A Nanobody Against a Bacterial Rubrerythrin-Type Protein: Substitutions at a Helical Surface

The target is a rubrerythrin diiron-binding domain-containing protein from Bacteria, and the binder is a nanobody.

Target sequence: MNDMDRMVDALKDTKFLSSCYSAFATECSTPELRNMFLKLWKDEQDHAKTFSSLIKKIDNGTNTEKK
Starting nanobody sequence: QVQLQESGGGLVQAGGSLTLSCAVSGLTYRLLADGWFRQAPGKEREFVAAITVRFGSTYYTDSVKGRFTISRDNAKNTVFLQMNSLKPEDTAVYYCAAFGAKRDPSGYGPTLRAYWGQGTQVTVSS

Predicted structure:
């Protein structure tokens, strides 16, 4: 498994975790528990930005090498 | 069957330390995060700390920041709460929680589960 495959898998996993934390937050009636899940959800948005940025760097390096 | 076994509670003097642990077994769902909650007599259960399984990110309620540390041993599926500089207002029953999920093949979103321990008493005397 190469670095591109690892980053794509990480982004797919981030999508799943985002959906889970969003659903937990929606189902919670306790404000503190809901707020916890929203923080976990926000963390996954930050992870998505990181993985997307790394994918772009890998892709750009590959395109440069092909030229 | 999912089991959450808490331990480490007890009586301690103010300024003291305790370590709570919670072993999680029998999960058929992916474990996403663990948490510690507490309930003092006559009060609602409140959030204390949480940790994610994927990257170990930690979250704390304001009143315990700098004093409590949540951690986990991924190999044992065991979550810990290190409690330092304990105060009488920390006196409560402490509950561990595990939050799991799996993909629903029907496409209606993930199936979610929350699991709770039976609680362990922490008493901080002045």
């Amino acid at each position: 498994m190469n670095d591109m495959d690892r980053m794509v898998d990480a982004l797919k996993d981030t999508k799943f975790l985002s959906s889970c934390y969003s659903a937990f937050a929606t189902e919670c009636s306790t404000p503190e528990l809901r707020n916890m899940f929203l923080k976990l959800w926000k963390d996954e948005q930050d992870h998505a930005k990181t993985f997307s940025s790394l994918i772009k760097k890998i892709d750009n390096g590959t395109n440069t090498e092909k030229k | 069957q999912v089991q959450l076994q808490e331990s480490g509670g007890g009586l301690v003097q103010a300024g003291g330390s305790l370590t709570l642990s919670c072993a999680v077994s029998g999960l058929t769902y992916r474990l996403l995060a663990d948490g510690w909650f507490r309930q003092a007599p006559g009060k609602e259960r409140e959030f204390v700390a949480a940790i994610t399984v994927r990257f170990g990110s930690t979250y704390y309620t304001d009143s315990v920041k700098g004093r409590f540390t949540i951690s986990r041993d991924n190999a044992k599926n065991t979550v810990f709460l290190q409690m330092n500089s304990l105060k009488p207002e920390d006196t409560a029953v402490y509950y561990c929680a595990a939050f799991g999920a799996k993909r629903d093949p029907s496409g209606y979103g993930p199936t979610l589960r929350a699991y709770w321990g039976q609680g362990t008493q922490v008493t901080v005397s002045s």

The structures and binding effects described here all come from computation; none was measured in an experiment. Residues are numbered sequentially along each chain as shown, so the nanobody's numbers need not match standard antibody schemes.

Trial 1 made the substitution T52N in CDR2 of the starting nanobody. The variant is predicted to bind worse than its parent, so Thr52 was kept. In the parent, Thr52 made only slight contact with the target's Tyr21 and Leu40. Asn52 settled more firmly against Leu40, but nearby the binder's Ser57 lost its hydrogen bond to the target's Asp43. A likely reason is that a polar amide gains little from lying against a greasy leucine, and so could not make up for the lost hydrogen bond.

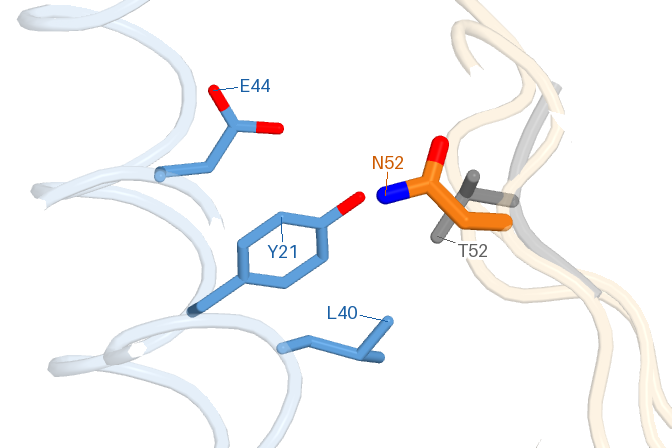
Close-up of T52N, with the old side chain in gray, the new one in orange and the target's Tyr21, Leu40 and Glu44 in blue. Only one of the repeated predictions is pictured each time, with dashes for its possible hydrogen bonds; the discussion ignores those that don't recur across predictions.

Trial 2 tested R30E in CDR1, again on the starting design. This substitution is predicted to weaken binding, and the incumbent stood. Arg30 had formed a salt bridge with the target's Asp13. Glu30 carries the opposite charge and was left with a glancing contact to Phe16. The binder's Arg103 picked up a salt bridge with Asp13, while Arg54 lost its own to the same residue; Ser57's hydrogen bond to Asp43 and Ala101's contact with Cys20 also went. Placing a negative charge near an aspartate probably disfavored the original arrangement, and the new partner for Asp13 did not restore what was lost.

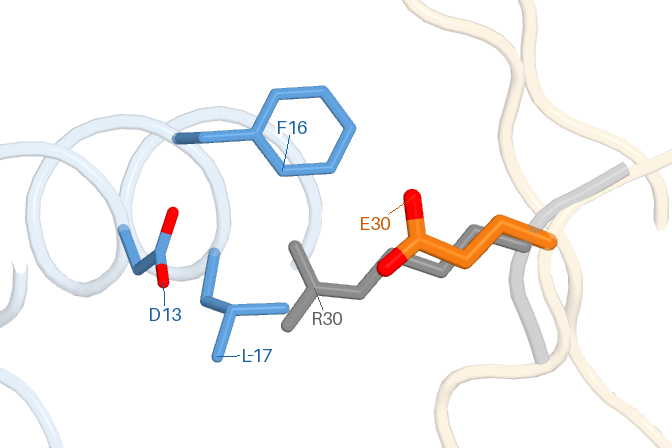
Close-up of R30E, showing the exchanged side chain and the target's Asp13, Phe16 and Leu17.

Trial 3 returned to the same position with R30V. By the model, this variant is far less likely to bind than the incumbent, which remained the starting design. Val30 made no lasting contact with the target, so the salt bridge from position 30 to Asp13 vanished, and Arg54's salt bridge to Asp13 went with it. The binder's Leu32 moved its contact from Leu17 to Phe24, and Phe47 lost the hydrogen bond that its backbone made to Glu32. Thr52 gained contact with Leu40. Valine has no charge to offer an aspartate, which may explain much of the loss, though the wider rearrangement makes the share of each change uncertain.

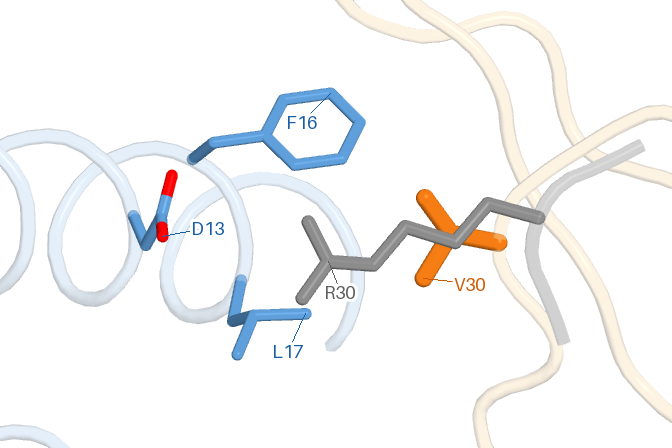
Close-up of R30V, showing the exchanged side chain and the target's Asp13, Phe16 and Leu17.

Trial 4 made the substitution F99G in CDR3. The outcome was a large predicted loss of binding, and Phe99 was retained. Its aromatic ring had rested among the target's Phe24, Leu33, Met36 and Phe37, a wholly hydrophobic group. For the glycine variant the model could not place the complex reliably, so no new contacts can be described. The simplest inference is that removing the whole side chain left that hydrophobic group without a partner.

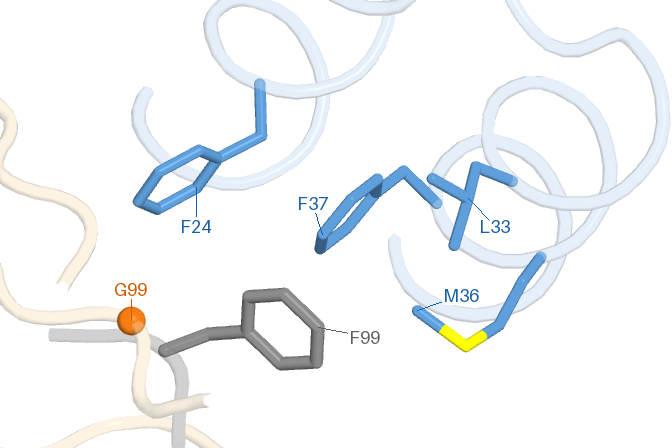
Close-up of F99G, showing position 99 and the target's Phe24, Leu33, Met36 and Phe37.

Trial 5 tried L32V in CDR1. The variant is expected to be a weaker binder, and the starting design was still the incumbent. Leu32 had touched the target's Leu17, Cys20 and Tyr21, whereas Val32 kept only Leu17. Two contacts elsewhere also disappeared: the backbone hydrogen bond from Phe47 to Glu32, and the one between Ser57 and Asp43. Valine is hydrophobic too, but shorter, so it probably covered less of this surface.

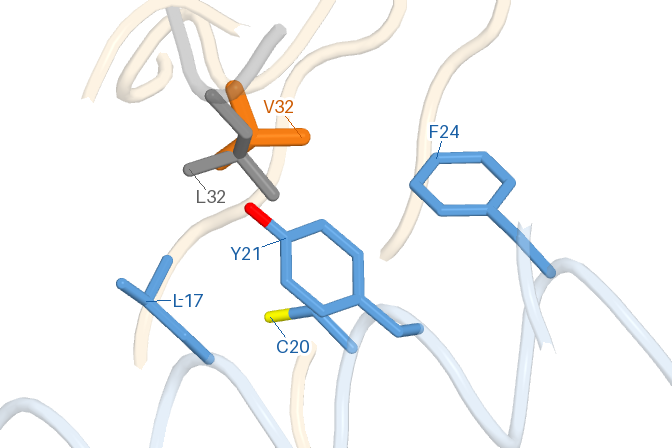
Close-up of L32V, showing the exchanged side chain and the target's Leu17, Cys20, Tyr21 and Phe24.

Trial 6 introduced L112F in CDR3. It is predicted to bind much worse, and the incumbent was unchanged. Leu112 had lain against the target's Cys20, Ala23 and Phe24. The larger Phe112 held on to Phe24 alone. Thr52 gained contact with Leu40, while Ser57 again lost its hydrogen bond to Asp43. An aromatic ring might have seemed a natural partner for Phe24, but its bulk was probably too great for the space beside the small Cys20 and Ala23.

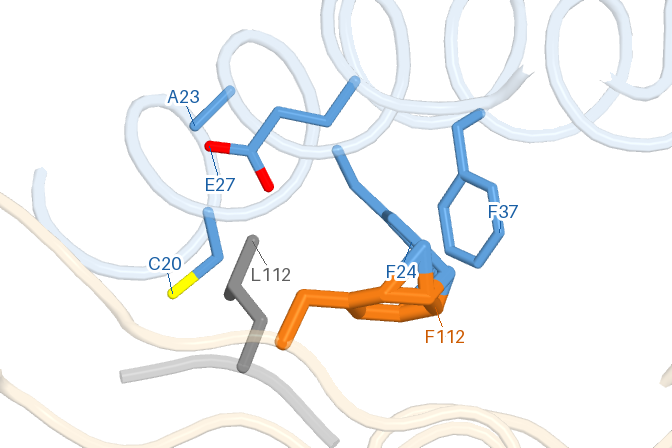
Close-up of L112F, showing the exchanged side chain and the target's Cys20, Ala23, Phe24, Glu27 and Phe37.

Trial 7 made the substitution Y59I in CDR2. This variant is predicted to bind better than the starting design, so Y59I was carried forward and became part of the new incumbent. Tyr59 had touched the target's Lys39 and Leu40 and formed a hydrogen bond with Asp43. Ile59 kept both of the first two contacts and gave up the hydrogen bond. The contact list shows only a loss, so it does not itself explain the gain. One possibility is that a purely hydrophobic side chain suits Leu40 and the carbon chain of Lys39 better than a polar phenol does.

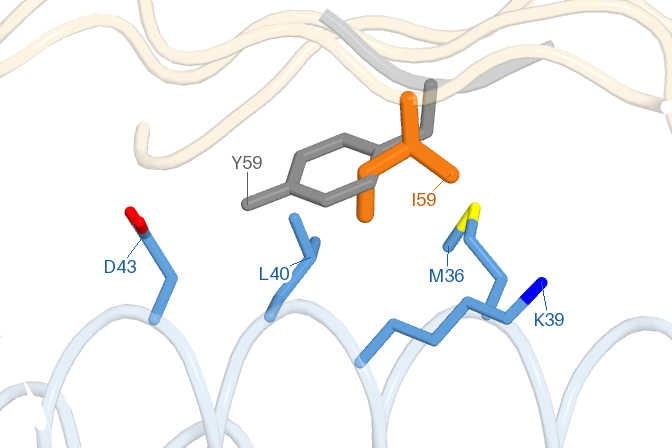
Close-up of Y59I, showing the exchanged side chain and the target's Met36, Lys39, Leu40 and Asp43.

Trial 8 placed L112M on the new incumbent. The model rated the variant much less likely to bind, and Leu112 stayed. Met112 touched the same target residues as leucine had: Cys20, Ala23 and Phe24. The losses lay elsewhere, in the backbone hydrogen bond from Phe47 to Glu32, the hydrogen bond from Ser57 to Asp43, and the contact between Ile59 and Leu40. Methionine is longer and more flexible than leucine, which may have made it a poorer fit, but the local contacts alone do not account for so large a drop.

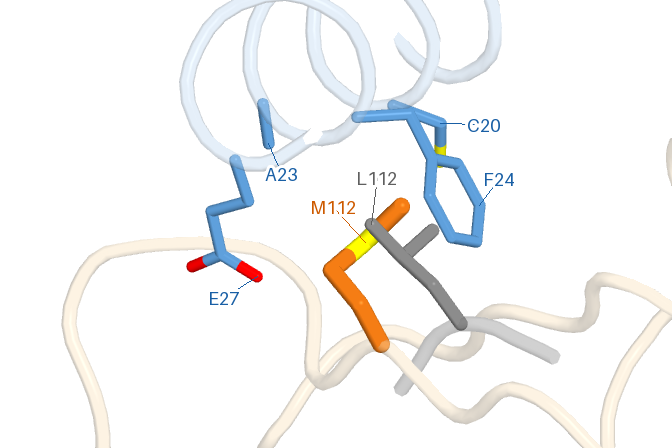
Close-up of L112M, showing the exchanged side chain and the target's Cys20, Ala23, Phe24 and Glu27.

Trial 9 tested L112R, also on the design carrying Y59I. Predicted binding was essentially unchanged, and the substitution was not carried forward. Arg112 kept the contacts with Cys20, Ala23 and Phe24 and added a salt bridge with the target's Glu27. A new salt bridge might be expected to help. Perhaps its benefit was offset by the cost of placing a long, charged side chain against a mainly hydrophobic patch.

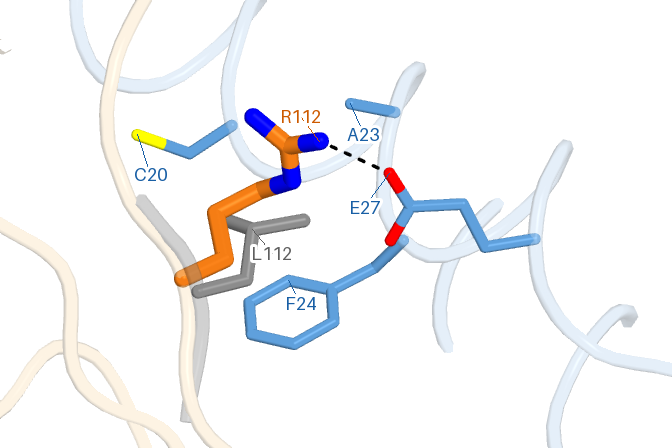
Close-up of L112R, showing the exchanged side chain and the target's Cys20, Ala23, Phe24 and Glu27.

Trial 10 made the substitution F55R in CDR2. The result was a large predicted weakening of binding, leaving the Y59I design as the incumbent. Phe55 had rested against the target's His47 and Phe51. Arg55 came only loosely near Leu40, Asp43 and His47, and it formed no salt bridge with Asp43. Its neighbor Arg54 lost its hydrogen bonds to Thr14 and to the backbone of Ala10, and Ser57 lost the one to Asp43, while Thr52 gained contact with Leu40. The likely lesson is that a charged side chain could not replace an aromatic one beside Phe51.

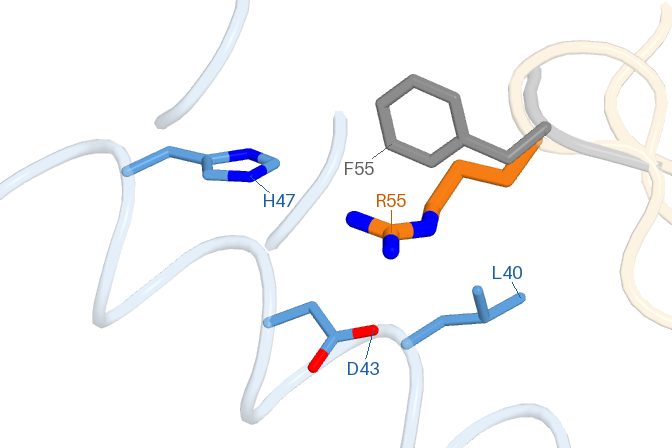
Close-up of F55R, with the old binder laid onto the new pose and the target's Leu40, Asp43 and His47 shown.

Trial 11 tried L32G in CDR1. The variant is predicted to bind worse than the incumbent, and Leu32 was kept. In the incumbent, Leu32 touched Leu17, Cys20 and Tyr21, and its backbone also made a hydrogen bond to Tyr21. Gly32 retained no more than faint contact with Leu17 and Tyr21. The binder's Leu31 partly filled in, reaching Asp13, Phe16 and Leu17, but Arg54 lost contact with Leu17, Phe99 with Phe24, and Ala101 with Cys20. Glycine has no side chain to cover the hydrophobic surface, and the shift of Leu31 seems not to have compensated.

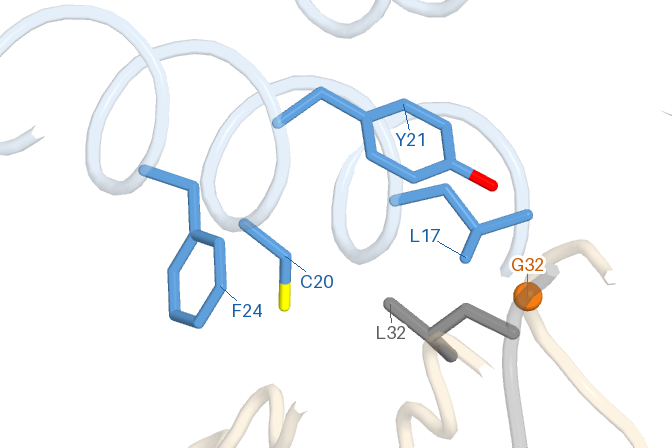
Close-up of L32G, showing position 32 and the target's Leu17, Cys20, Tyr21 and Phe24.

Trial 12 exchanged the same leucine for methionine, L32M. This too is expected to be a weaker binder, and the incumbent held. Met32 kept the contacts with Leu17, Cys20 and Tyr21 and added Phe24, but the backbone hydrogen bond to Tyr21 was gone. The loss of that bond may have outweighed the extra hydrophobic contact, and methionine's greater flexibility could also have counted against it.

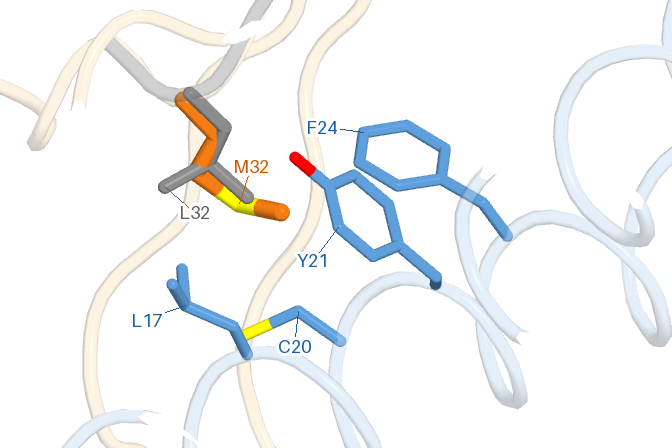
Close-up of L32M, showing the exchanged side chain and the target's Leu17, Cys20, Tyr21 and Phe24.

Trial 13 revisited CDR2 with I59E. By the model, the variant is far less likely to bind, and Ile59 remained. Ile59 had touched Lys39 and Leu40; Glu59 formed a salt bridge with Lys39 and contacted Met36, but lost Leu40. Further away, Leu32 exchanged Leu17 for Phe24, Phe47 lost its backbone hydrogen bond to Glu32, and Arg54 lost its hydrogen bond to the backbone of Ala10. Thr52 gained contact with Leu40. The attraction to Lys39 was evidently not enough in the model, perhaps because a negative charge sits poorly among hydrophobic residues and near the target's own acidic ones.

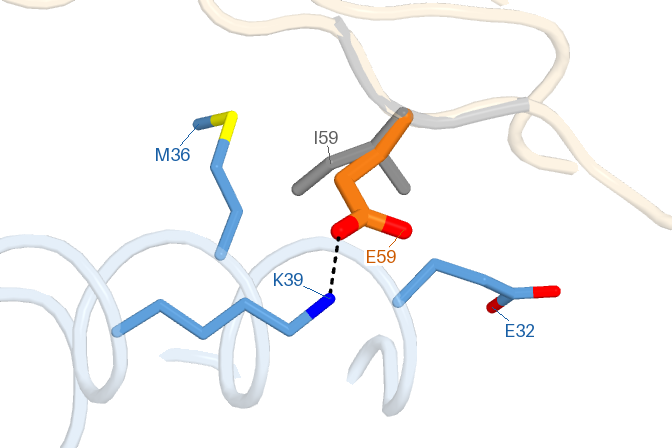
Close-up of I59E, with the old binder laid onto the new pose and the target's Glu32, Met36 and Lys39 shown.

Trial 14 made the substitution F99I in CDR3. It is predicted to bind much worse, and the Y59I design stayed in place. Phe99 had kept its contacts with Phe24, Leu33, Met36 and Phe37. As with glycine at this position, the model gave no dependable placement for the isoleucine variant, so its contacts cannot be compared. Isoleucine is hydrophobic but lacks an aromatic ring, which suggests that greasiness alone does not meet the need here.

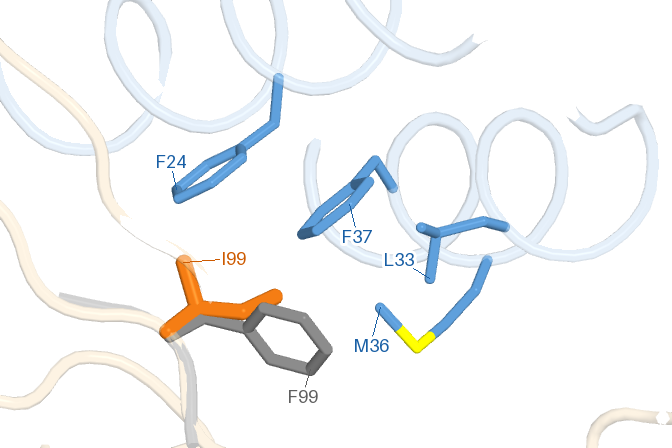
Close-up of F99I, with the variant laid onto the earlier design's pose and the target's Phe24, Leu33, Met36 and Phe37 shown.

Trial 15 introduced L112V in CDR3. The substitution is predicted to strengthen binding, so it was carried forward, and the incumbent now held Y59I/L112V. Val112 touched Cys20, Ala23 and Phe24, exactly as Leu112 had, so the contacts do not explain the improvement. A smaller hydrophobic side chain may simply fit better beside Cys20 and Ala23, an idea in keeping with the poor results for the larger phenylalanine and methionine.

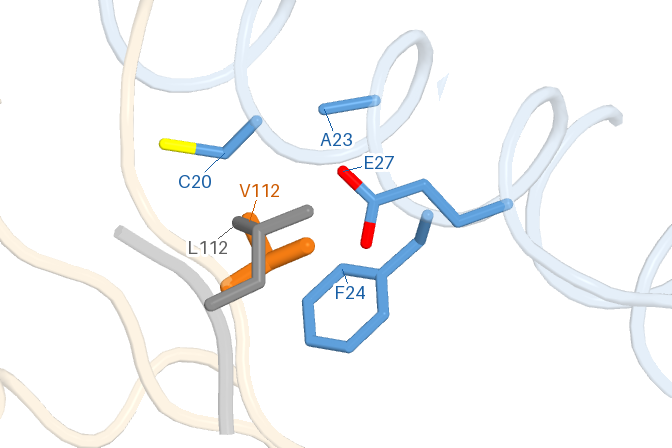
Close-up of L112V, showing the exchanged side chain and the target's Cys20, Ala23, Phe24 and Glu27.

Trial 16 tested P110H in CDR3 of this updated design. The prediction was a large loss of binding, and Pro110 was kept. Pro110 had rested against Phe16, Ser19 and Cys20. His110 kept all of these and added hydrogen bonds to Ser19, to both its side chain and its backbone. Meanwhile Arg54 lost its hydrogen bond to the backbone of Ala10 and its contact with Asp13. The new hydrogen bonds did not rescue the variant; proline's rigidity may help to hold the loop in shape, though the contacts cannot show this.

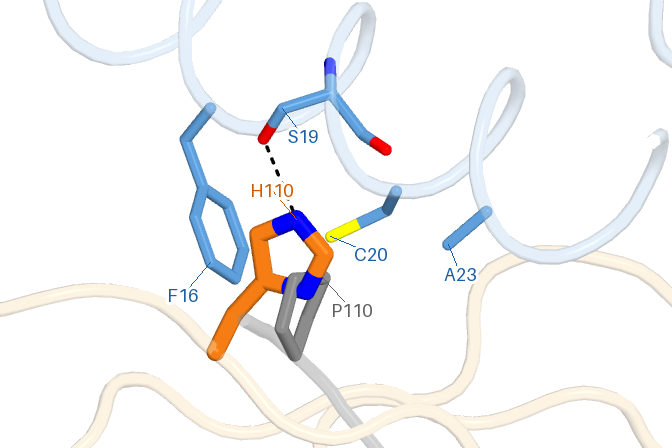
Close-up of P110H, showing the exchanged side chain and the target's Phe16, Ser19, Cys20 and Ala23.

Trial 17 repeated F99I, this time with L112V also present. Once more the variant is predicted to bind far worse, and the incumbent was retained. Phe99 still lay among Phe24, Leu33, Met36 and Phe37, and again the isoleucine variant could not be placed with confidence. The smaller side chain at position 112 therefore did not make isoleucine acceptable at position 99, which supports the inference that an aromatic ring matters there.

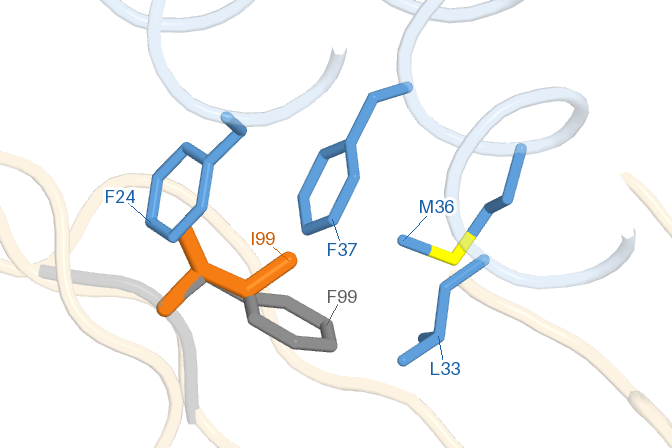
Close-up of F99I on the design carrying L112V, with the variant laid onto the earlier design's pose and the target's Phe24, Leu33, Met36 and Phe37 shown.

The best design overall was therefore the starting nanobody with Y59I/L112V. It is predicted to bind better than the starting design, and the model is moderately confident in its interface.

Final nanobody sequence: QVQLQESGGGLVQAGGSLTLSCAVSGLTYRLLADGWFRQAPGKEREFVAAITVRFGSTIYTDSVKGRFTISRDNAKNTVFLQMNSLKPEDTAVYYCAAFGAKRDPSGYGPTVRAYWGQGTQVTVSS

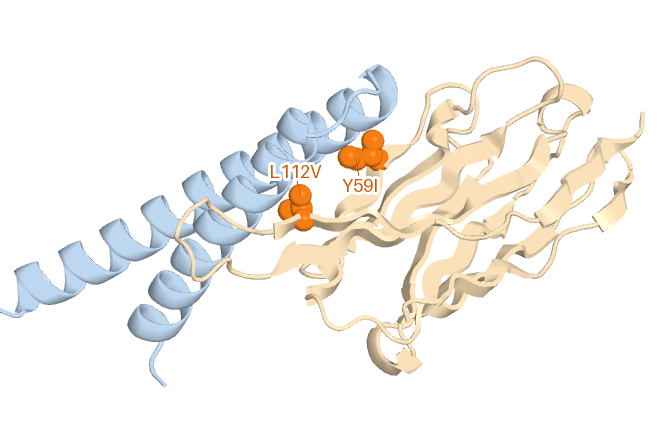
The whole final complex, with the target in pale blue, the binder in pale orange and the side chains that differ from the start as orange spheres.

Taken together, the predictions favor a binder that meets this helical surface with a hydrophobic core and a few well-placed charges. At the center, position 99 needs phenylalanine, set among the target's Phe24, Leu33, Met36 and Phe37; neither glycine nor isoleucine would do. Position 112, facing Cys20, Ala23 and Phe24, favors a compact hydrophobic side chain, with valine ahead of leucine. Phenylalanine and methionine should be avoided there, while arginine, with its salt bridge to Glu27, only matched leucine. Position 32 favors leucine against Leu17, Cys20 and Tyr21, since valine, glycine and methionine all fell short. Position 59 favors isoleucine beside Lys39 and Leu40 over tyrosine, and much more strongly over glutamate.

Toward the edges, position 30 favors arginine opposite Asp13, and both a reversed charge and a neutral valine were predicted to be worse. Position 55 favors phenylalanine near His47 and Phe51 over arginine, position 110 favors proline over histidine, and position 52 favors threonine over asparagine, each judged from a single replacement. Arg54, which reaches Asp13, Glu44, Thr14 and the backbone of Ala10, and Ser57, which bonds to Asp43, were never substituted. Their contacts were often lost in weaker variants, so they seem worth preserving, but their own contributions remain untested. The broader caution is that a new salt bridge or hydrogen bond did not by itself improve predicted binding here, and that keeping the same contacts did not guarantee the same result.